# Changing a minibinder against a CopG domain protein

The target is ribbon-helix-helix protein CopG domain-containing protein.

Target sequence: MPLLSEDQLAAEAEKRGTYRLVGVTTKLSPREVADIERLAKRRGQQRGELIRRLILDELSRDGGEPTASAELSEIVGLRLMLMNVLKPLAAGQKLTPEVFDGIMTEVKKRKKSVAIEARLEAERA

Starting binder sequence: SPSKEELRAIFIREMRELLQVVKDFLSEEQKERMLRFLADRMKRVFGGEVTYEQAYAYSERVLAQ

Here is the predicted structure of the unmutated complex.
């Protein structure tokens, strides 16, 4: 029997589910590979990153888990950055390097989840 | 719902506003970190339509204004 509670097992399973552990391969014609590489270069992405993003985008359109558009997610990130910077400045505090780095890290962690909630709220209205 | 183009315009406007708000409060090192951060964000929004270098230069010009 596991030593963890059901809640702990669910949390651990969800954590492991976000790891990039599995490779998936397919064969493409030389022309298809060239087209993918040209697209990756045009978008400033490595080929593997482009392929992953395309798969995730298609899964999102096929009615999987809710996602936010890249545009909305990044707008939310800017707003979170602005709010987190304005609070210490309004309090007369300095933006030390440690505080600044912490803000940037927190914005990266939160922006997608906040954007997904905003999208779901808008869709309910 | 806003179109992709409308969201991109909103992103640029708010990025410019953020830079104007913070420019007088950041050290030179923090400005460089902000420019790198924003260049990454512009790449995520515009993809292959902009290079990282172009994104960095754009934000740098806005910050200098």
């Amino acid at each position: 029997m596991p030593l963890l509670s059901e809640d702990q097992l669910a949390a651990e399973a969800e954590k492991r589910g976000t790891y990039r552990l599995v490779g998936v391969t397919t064969k493409l014609s030389p022309r298809e590979v060239a087209d993918i590489e040209r697209l990756a270069k045009r978008r400033g992405q490595q080929r593997g990153e482009l392929i992953r993003r395309l798969i995730l985008d298609e899964l999102s359109r096929d009615g999987g888990e809710p996602t936010a558009s890249a545009e909305l997610s990044e707008i939310v990130g800017l707003r979170l950055m602005l709010m987190n910077v304005l609070k210490p400045l309004a309090a007369g505090q300095k933006l030390t390097p440690e505080v600044f780095d912490g803000i940037m890290t927190e914005v990266k962690k939160r922006k997608k989840s906040v954007a997904i909630e905003a999208r779901l709220e808008a869709e309910r209205a | 719902s806003p179109s992709k183009e409308e969201l991109r315009a909103i992103f640029i406007r708010e990025m410019r506003e953020l830079l104007q708000v913070v420019k007088d409060f950041l050290s030179e090192e923090q400005k460089e970190r902000m420019l790198r951060f924003l260049a990454d964000r512009m790449k995520r929004v515009f993809g292959g339509e902009v290079t990282y270098e172009q994104a960095y230069a754009y934000s740098e010009r806005v910050l200098a204004q």

Every structure and outcome here is computed by a prediction model rather than measured in an assay.

## E17F+R33K

In the starting binder, E17 on helix 1 has no consistent contact with the target, while R33 on helix 2 lies against target F100 and forms a salt bridge with target D101. With both changed, computed binding goes up, and this mutant becomes the current lead.

F17 now reaches target L82. K33 keeps the arginine's contacts and adds target M104, and binder M15 picks up target L78. Extra hydrophobic burial probably helps, though neither change can be credited alone.

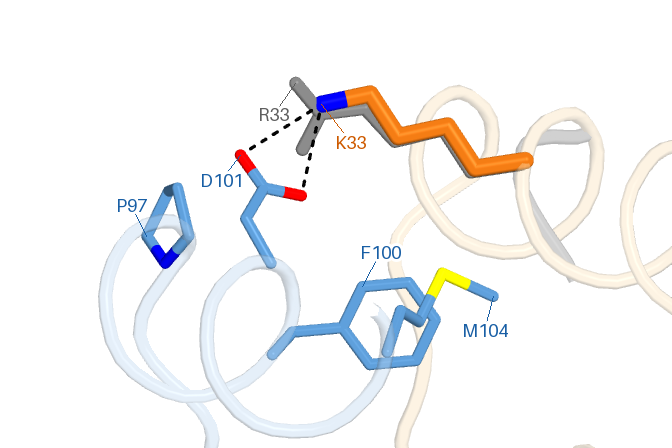
R33K beside target P97, F100, D101 and M104, with the old side chain gray, the new one orange and target residues blue. These views use one predicted model apiece and draw its polar contacts as dashes; the description keeps to bonds found in a majority of the models.

## R44L

Binder R44, on helix 2, forms a salt bridge with target E74 but also sits near the positive charge of target K111. Leucine leaves computed binding about the same, so the current lead stays.

L44 still touches target E74. Losing an attraction and a repulsion together may roughly cancel out.

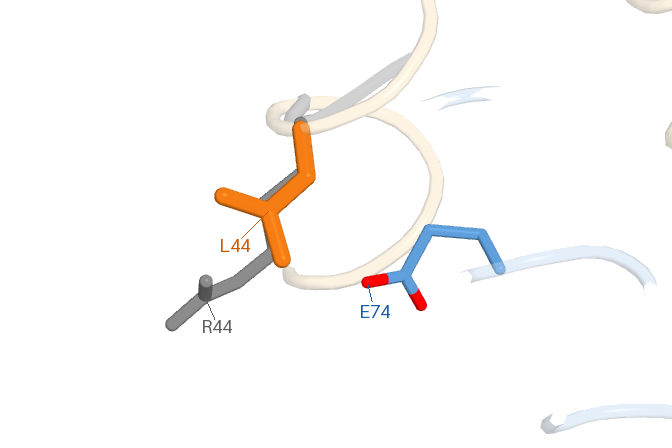
R44L beside target E74, with the old binder overlaid on the new pose.

## R44P

The same arginine, paired with target E74 and close to target K111, now becomes proline. Computed binding goes down sharply.

P44 still meets target E74, but binder R8 loses its salt bridge to target E71, and binder M15 and K33 let go of target L78 and M104. Since leucine is tolerated, the missing charge is an unlikely cause. Proline lacks the backbone NH for a helical hydrogen bond and probably distorts helix 2.

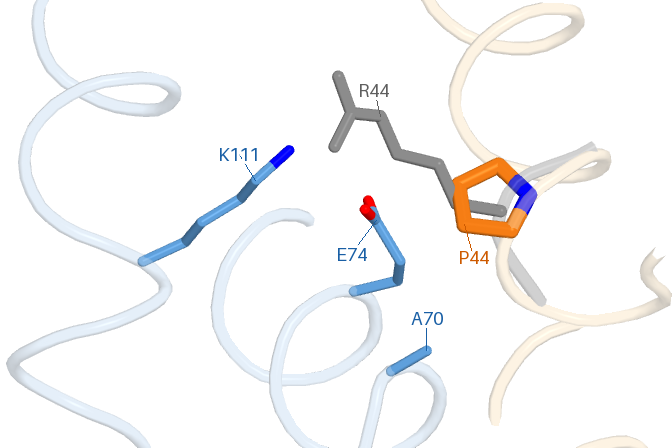
R44P with target A70, E74 and K111.

## E14F

On helix 1, binder E14 rests against target R79 and forms a salt bridge with it. Phenylalanine here is predicted to impair binding.

The ring touches target I75, L78 and R79, but the salt bridge is gone, as are the contacts of binder M15 with target L78 and binder K33 with target M104. The added hydrophobic contact apparently cannot make up for the charge pair.

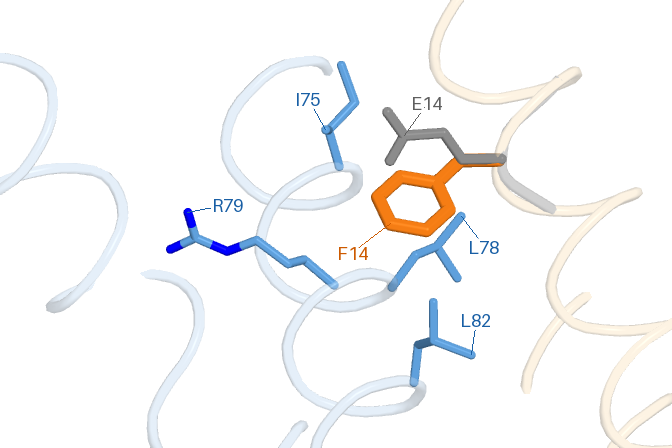
E14F among target I75, L78, R79 and L82, with the old binder superposed on the new pose.

## I10L+E14Q

This mutant alters two helix 1 residues: I10, which touches target I75, and E14, the partner of target R79. Computed binding goes down.

L10 keeps the contact with target I75, and Q14 hydrogen bonds to target R79. Binder V21 gains target L86, while binder M15 and K33 lose target L78 and M104. A neutral hydrogen bond may be a poor substitute for the salt bridge, although I10L could also contribute.

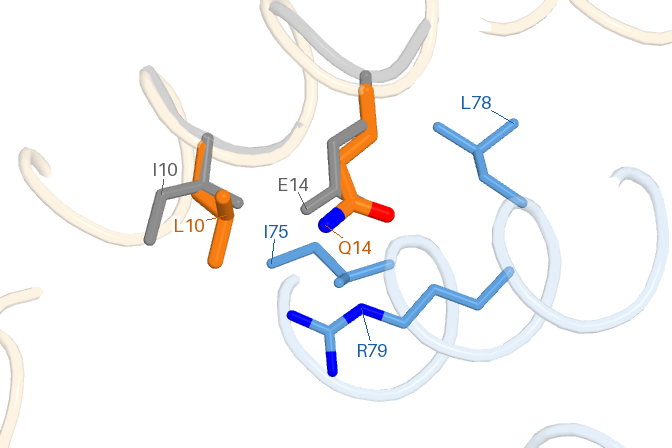
I10L+E14Q with target I75, L78 and R79.

## F11Y+V45K

Binder F11 on helix 1 sits against target E74, I75 and L78, and binder V45 on helix 2 touches target E71 and E74. The pair of changes is predicted to impair binding severely.

The model cannot place this mutant reliably, so there are no new contacts to read. Burying a tyrosine hydroxyl could be costly, as could fitting a long lysine into a valine's space, even beside acidic residues.

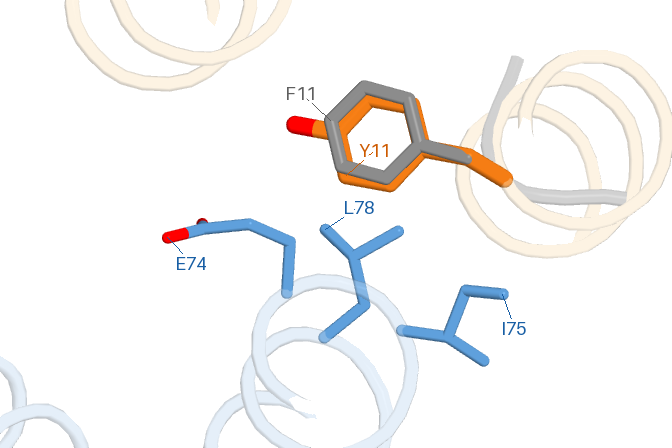
F11Y with target E74, I75 and L78.

## M34V+V45R

Both changes fall on helix 2, where M34 contacts target M81, F100 and M104, and V45 lies against target E71 and E74. Computed binding drops steeply.

No dependable arrangement of the complex emerges. Valine may be too short to fill the methionine's hydrophobic site, or arginine too large for position 45, and the two effects cannot be separated.

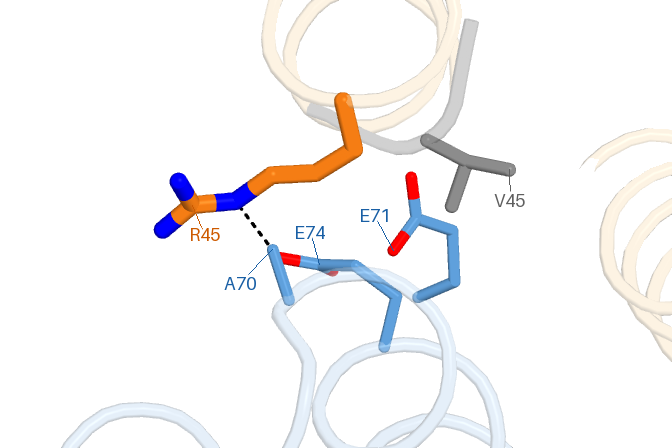
V45R with target A70, E71 and E74.

## V21L+V45N

Two binder valines change here: V21 on helix 1, which touches target L82, and V45, next to target E71 and E74. The result is a large fall in computed binding.

The binder's placement is again uncertain. Asparagine is polar and a weak helix former, which might matter at position 45, but the larger leucine at 21 could also be responsible.

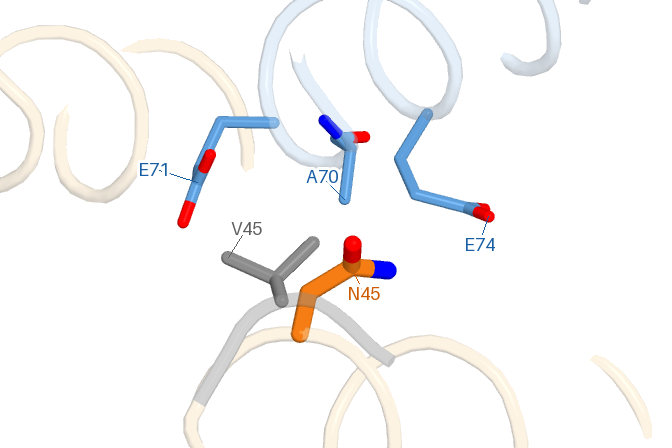
V45N with target A70, E71 and E74.

## M34E

Binder M34, nestled against target M81, F100 and M104, is now changed alone. Glutamate is predicted to impair binding greatly.

The prediction gives no trustworthy binding geometry. The likely problem is that a carboxylate would have to shed water to enter a hydrophobic patch, with none of those target side chains able to balance its charge.

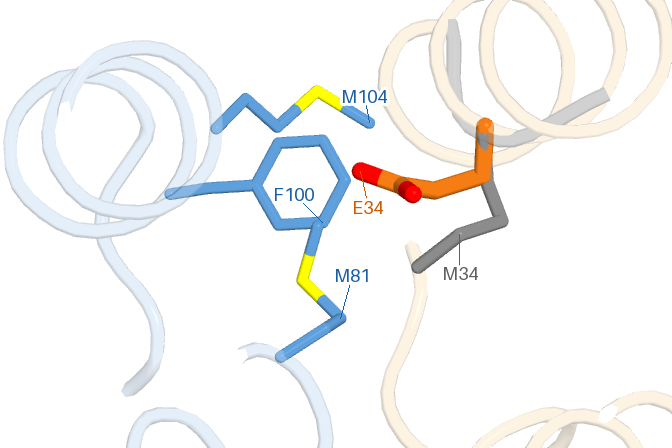
M34E with target M81, F100 and M104, the mutant overlaid on the earlier design's pose.

## R41Y

Binder R41 on helix 2 leans on target E74 and forms a salt bridge with it, close to the like charge of target K111. With tyrosine, computed binding goes far down.

The model finds no convincing way to dock this mutant. Tyrosine removes both the attraction and the repulsion, and its rigid ring may fit poorly among these charged side chains.

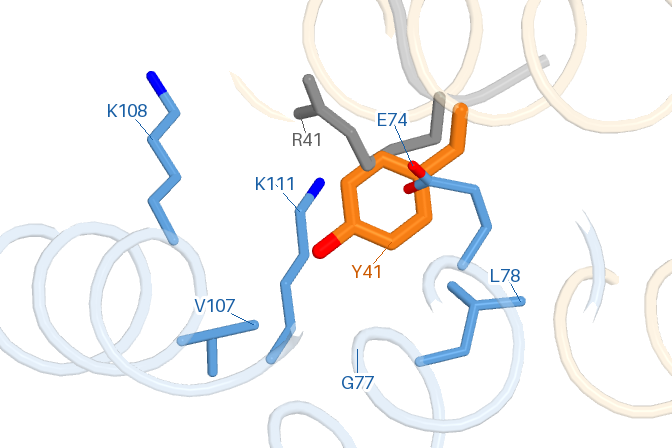
R41Y with target E74, G77, L78, V107, K108 and K111.

## L7H

Near the start of helix 1, binder L7 touches target E71 and I75. Computed binding is essentially unchanged with histidine, and the change is not kept.

H7 contacts the same target residues, which suggests that this position has some tolerance for shape and polarity.

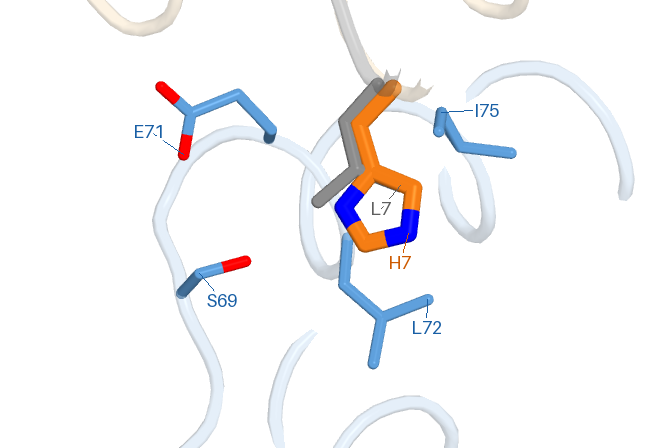
L7H with target S69, E71, L72 and I75.

## F37L+V45F

On helix 2, F37 lies against target M81, M104 and K108, and V45 against target E71 and E74. Together these changes send computed binding down heavily.

L37 keeps both target methionines but loses target K108, and F45 adds target I75. Binder V22 gains target V85, while binder K4 and R8 lose target E71 and binder M15 loses target L78. Extra bulk at 45 may push the start of helix 1 away, though the smaller residue at 37 may share the blame.

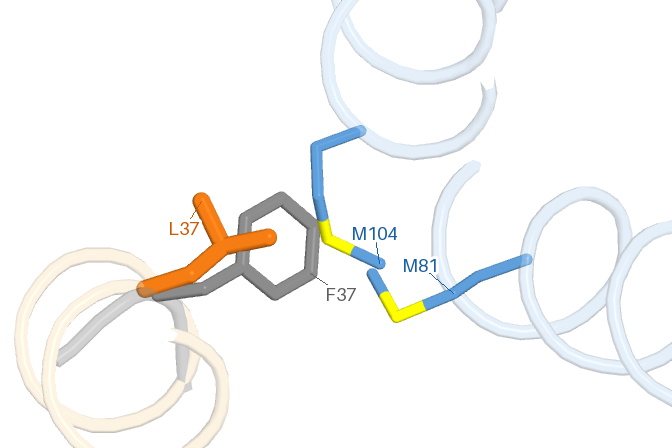
F37L with target M81 and M104, the old binder superposed on the new pose.

## L18Y

Binder L18, on helix 1, sits against target M81 and L82. Swapping in tyrosine is predicted to impair binding.

Y18 touches the same pair, but binder M15 and K33 lose target L78 and M104. The larger, more polar side chain probably disturbs the fit around it.

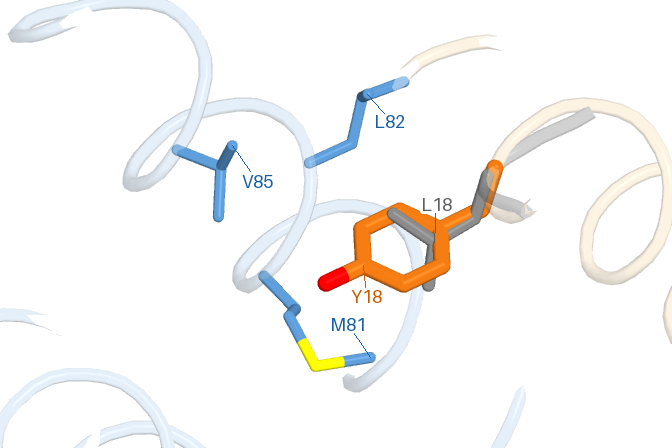
L18Y with target M81, L82 and V85, the old binder overlaid on the new pose.

## V21T

Binder V21, in contact with target L82, becomes the similarly shaped threonine. Computed binding goes up, so the current lead is now E17F+V21T+R33K.

T21 touches target L86 as well as L82, and neighboring binder V22 reaches target V85. No hydrogen bond from the new hydroxyl to the target appears, so the gain may come from a subtle reseating of this part of helix 1.

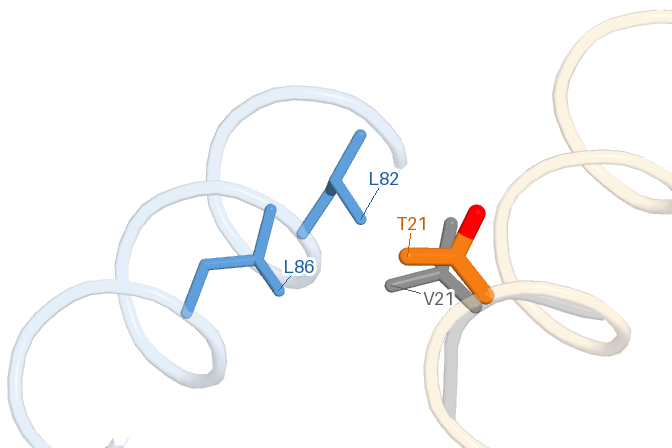
V21T with target L82 and L86, the old binder superposed on the new pose.

## E14W

In the current lead, binder E14 still forms its salt bridge with target R79. Replacing it with tryptophan brings computed binding down.

W14 spreads over target L78, R79 and L82 but cannot supply a negative charge. Every mutant that removes this glutamate fares worse, which points to the charge pair mattering more than extra surface.

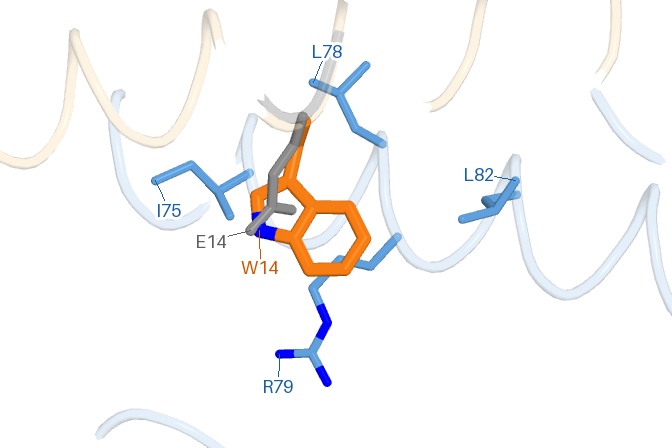
E14W with target I75, L78, R79 and L82.

## L18N

Binder L18, against target M81 and L82, becomes asparagine. This change is predicted to impair binding.

N18 keeps both contacts and hydrogen bonds to the backbone of target L78, while binder K33 loses target M104. The new bond probably does not repay the cost of burying an amide. Taken with L18Y, this suggests a preference for a medium-sized, nonpolar side chain.

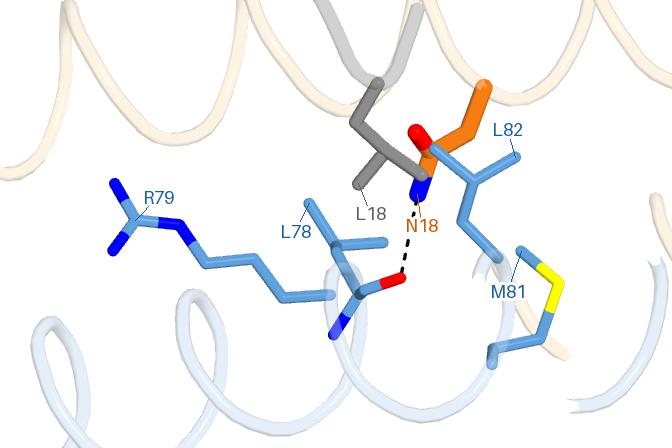
L18N with target L78, R79, M81 and L82.

## R41S

Binder R41, still paired with target E74 and near target K111, becomes serine. Computed binding goes up substantially, and the change joins the current lead.

S41 hydrogen bonds to target E74 without placing a positive charge beside target K111, and binder L18 gains target L78. Tyrosine also removes that charge yet fares far worse, so relief from repulsion cannot be the whole explanation. Serine's small size probably lets the helices settle against the target while keeping a polar partner for the glutamate.

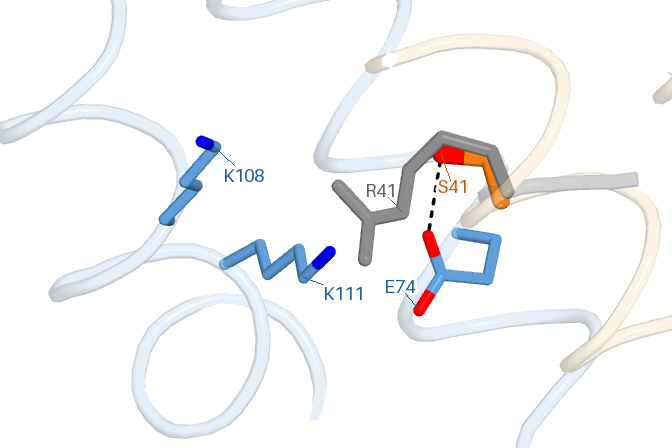
R41S with target E74, K108 and K111.

## E17F+V21T+R33K+R41S

This is the best design overall. Its computed binding is far above that of the starting binder, and its interface is predicted with confidence.

Final binder sequence: SPSKEELRAIFIREMRFLLQTVKDFLSEEQKEKMLRFLADSMKRVFGGEVTYEQAYAYSERVLAQ

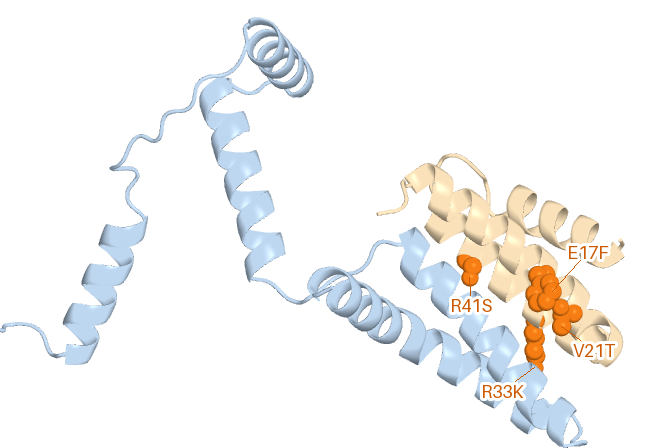
The whole final complex, with the target pale blue, the binder pale orange and the side chains changed from the start as orange spheres.

## What this target wants from a binder

The predictions favor two helices that cover a hydrophobic surface with closely fitted side chains. On helix 1, binder I10, F11, M15, F17, L18, T21, V22 and F25 cover the target's nonpolar residues from I75 to L89. Leucine is preferred to tyrosine or asparagine at 18, and threonine to valine at 21. On helix 2, binder M34 and F37 together cover target M81, F100 and M104, so position 34 is best kept hydrophobic.

Among the polar positions, the predictions favor glutamate at binder 14, opposite target R79, and a small, neutral hydrogen bonding residue at binder 41, opposite target E74. The modelled interface also has salt bridges from binder R8 and K33 to target E71 and D101, and a hydrogen bond from binder Q30 to the backbone of target L95, though none is tested alone. Binder position 7 tolerates histidine, and 44 tolerates leucine.

The binder changes to avoid, by these predictions, are proline at 44, a negative charge at 34, a bulky ring at 18 or 41, and trading the charge at 14 for more hydrophobic contact. Valine is the safer choice at 45: every mutant replacing it fares far worse, although each also carries a second change.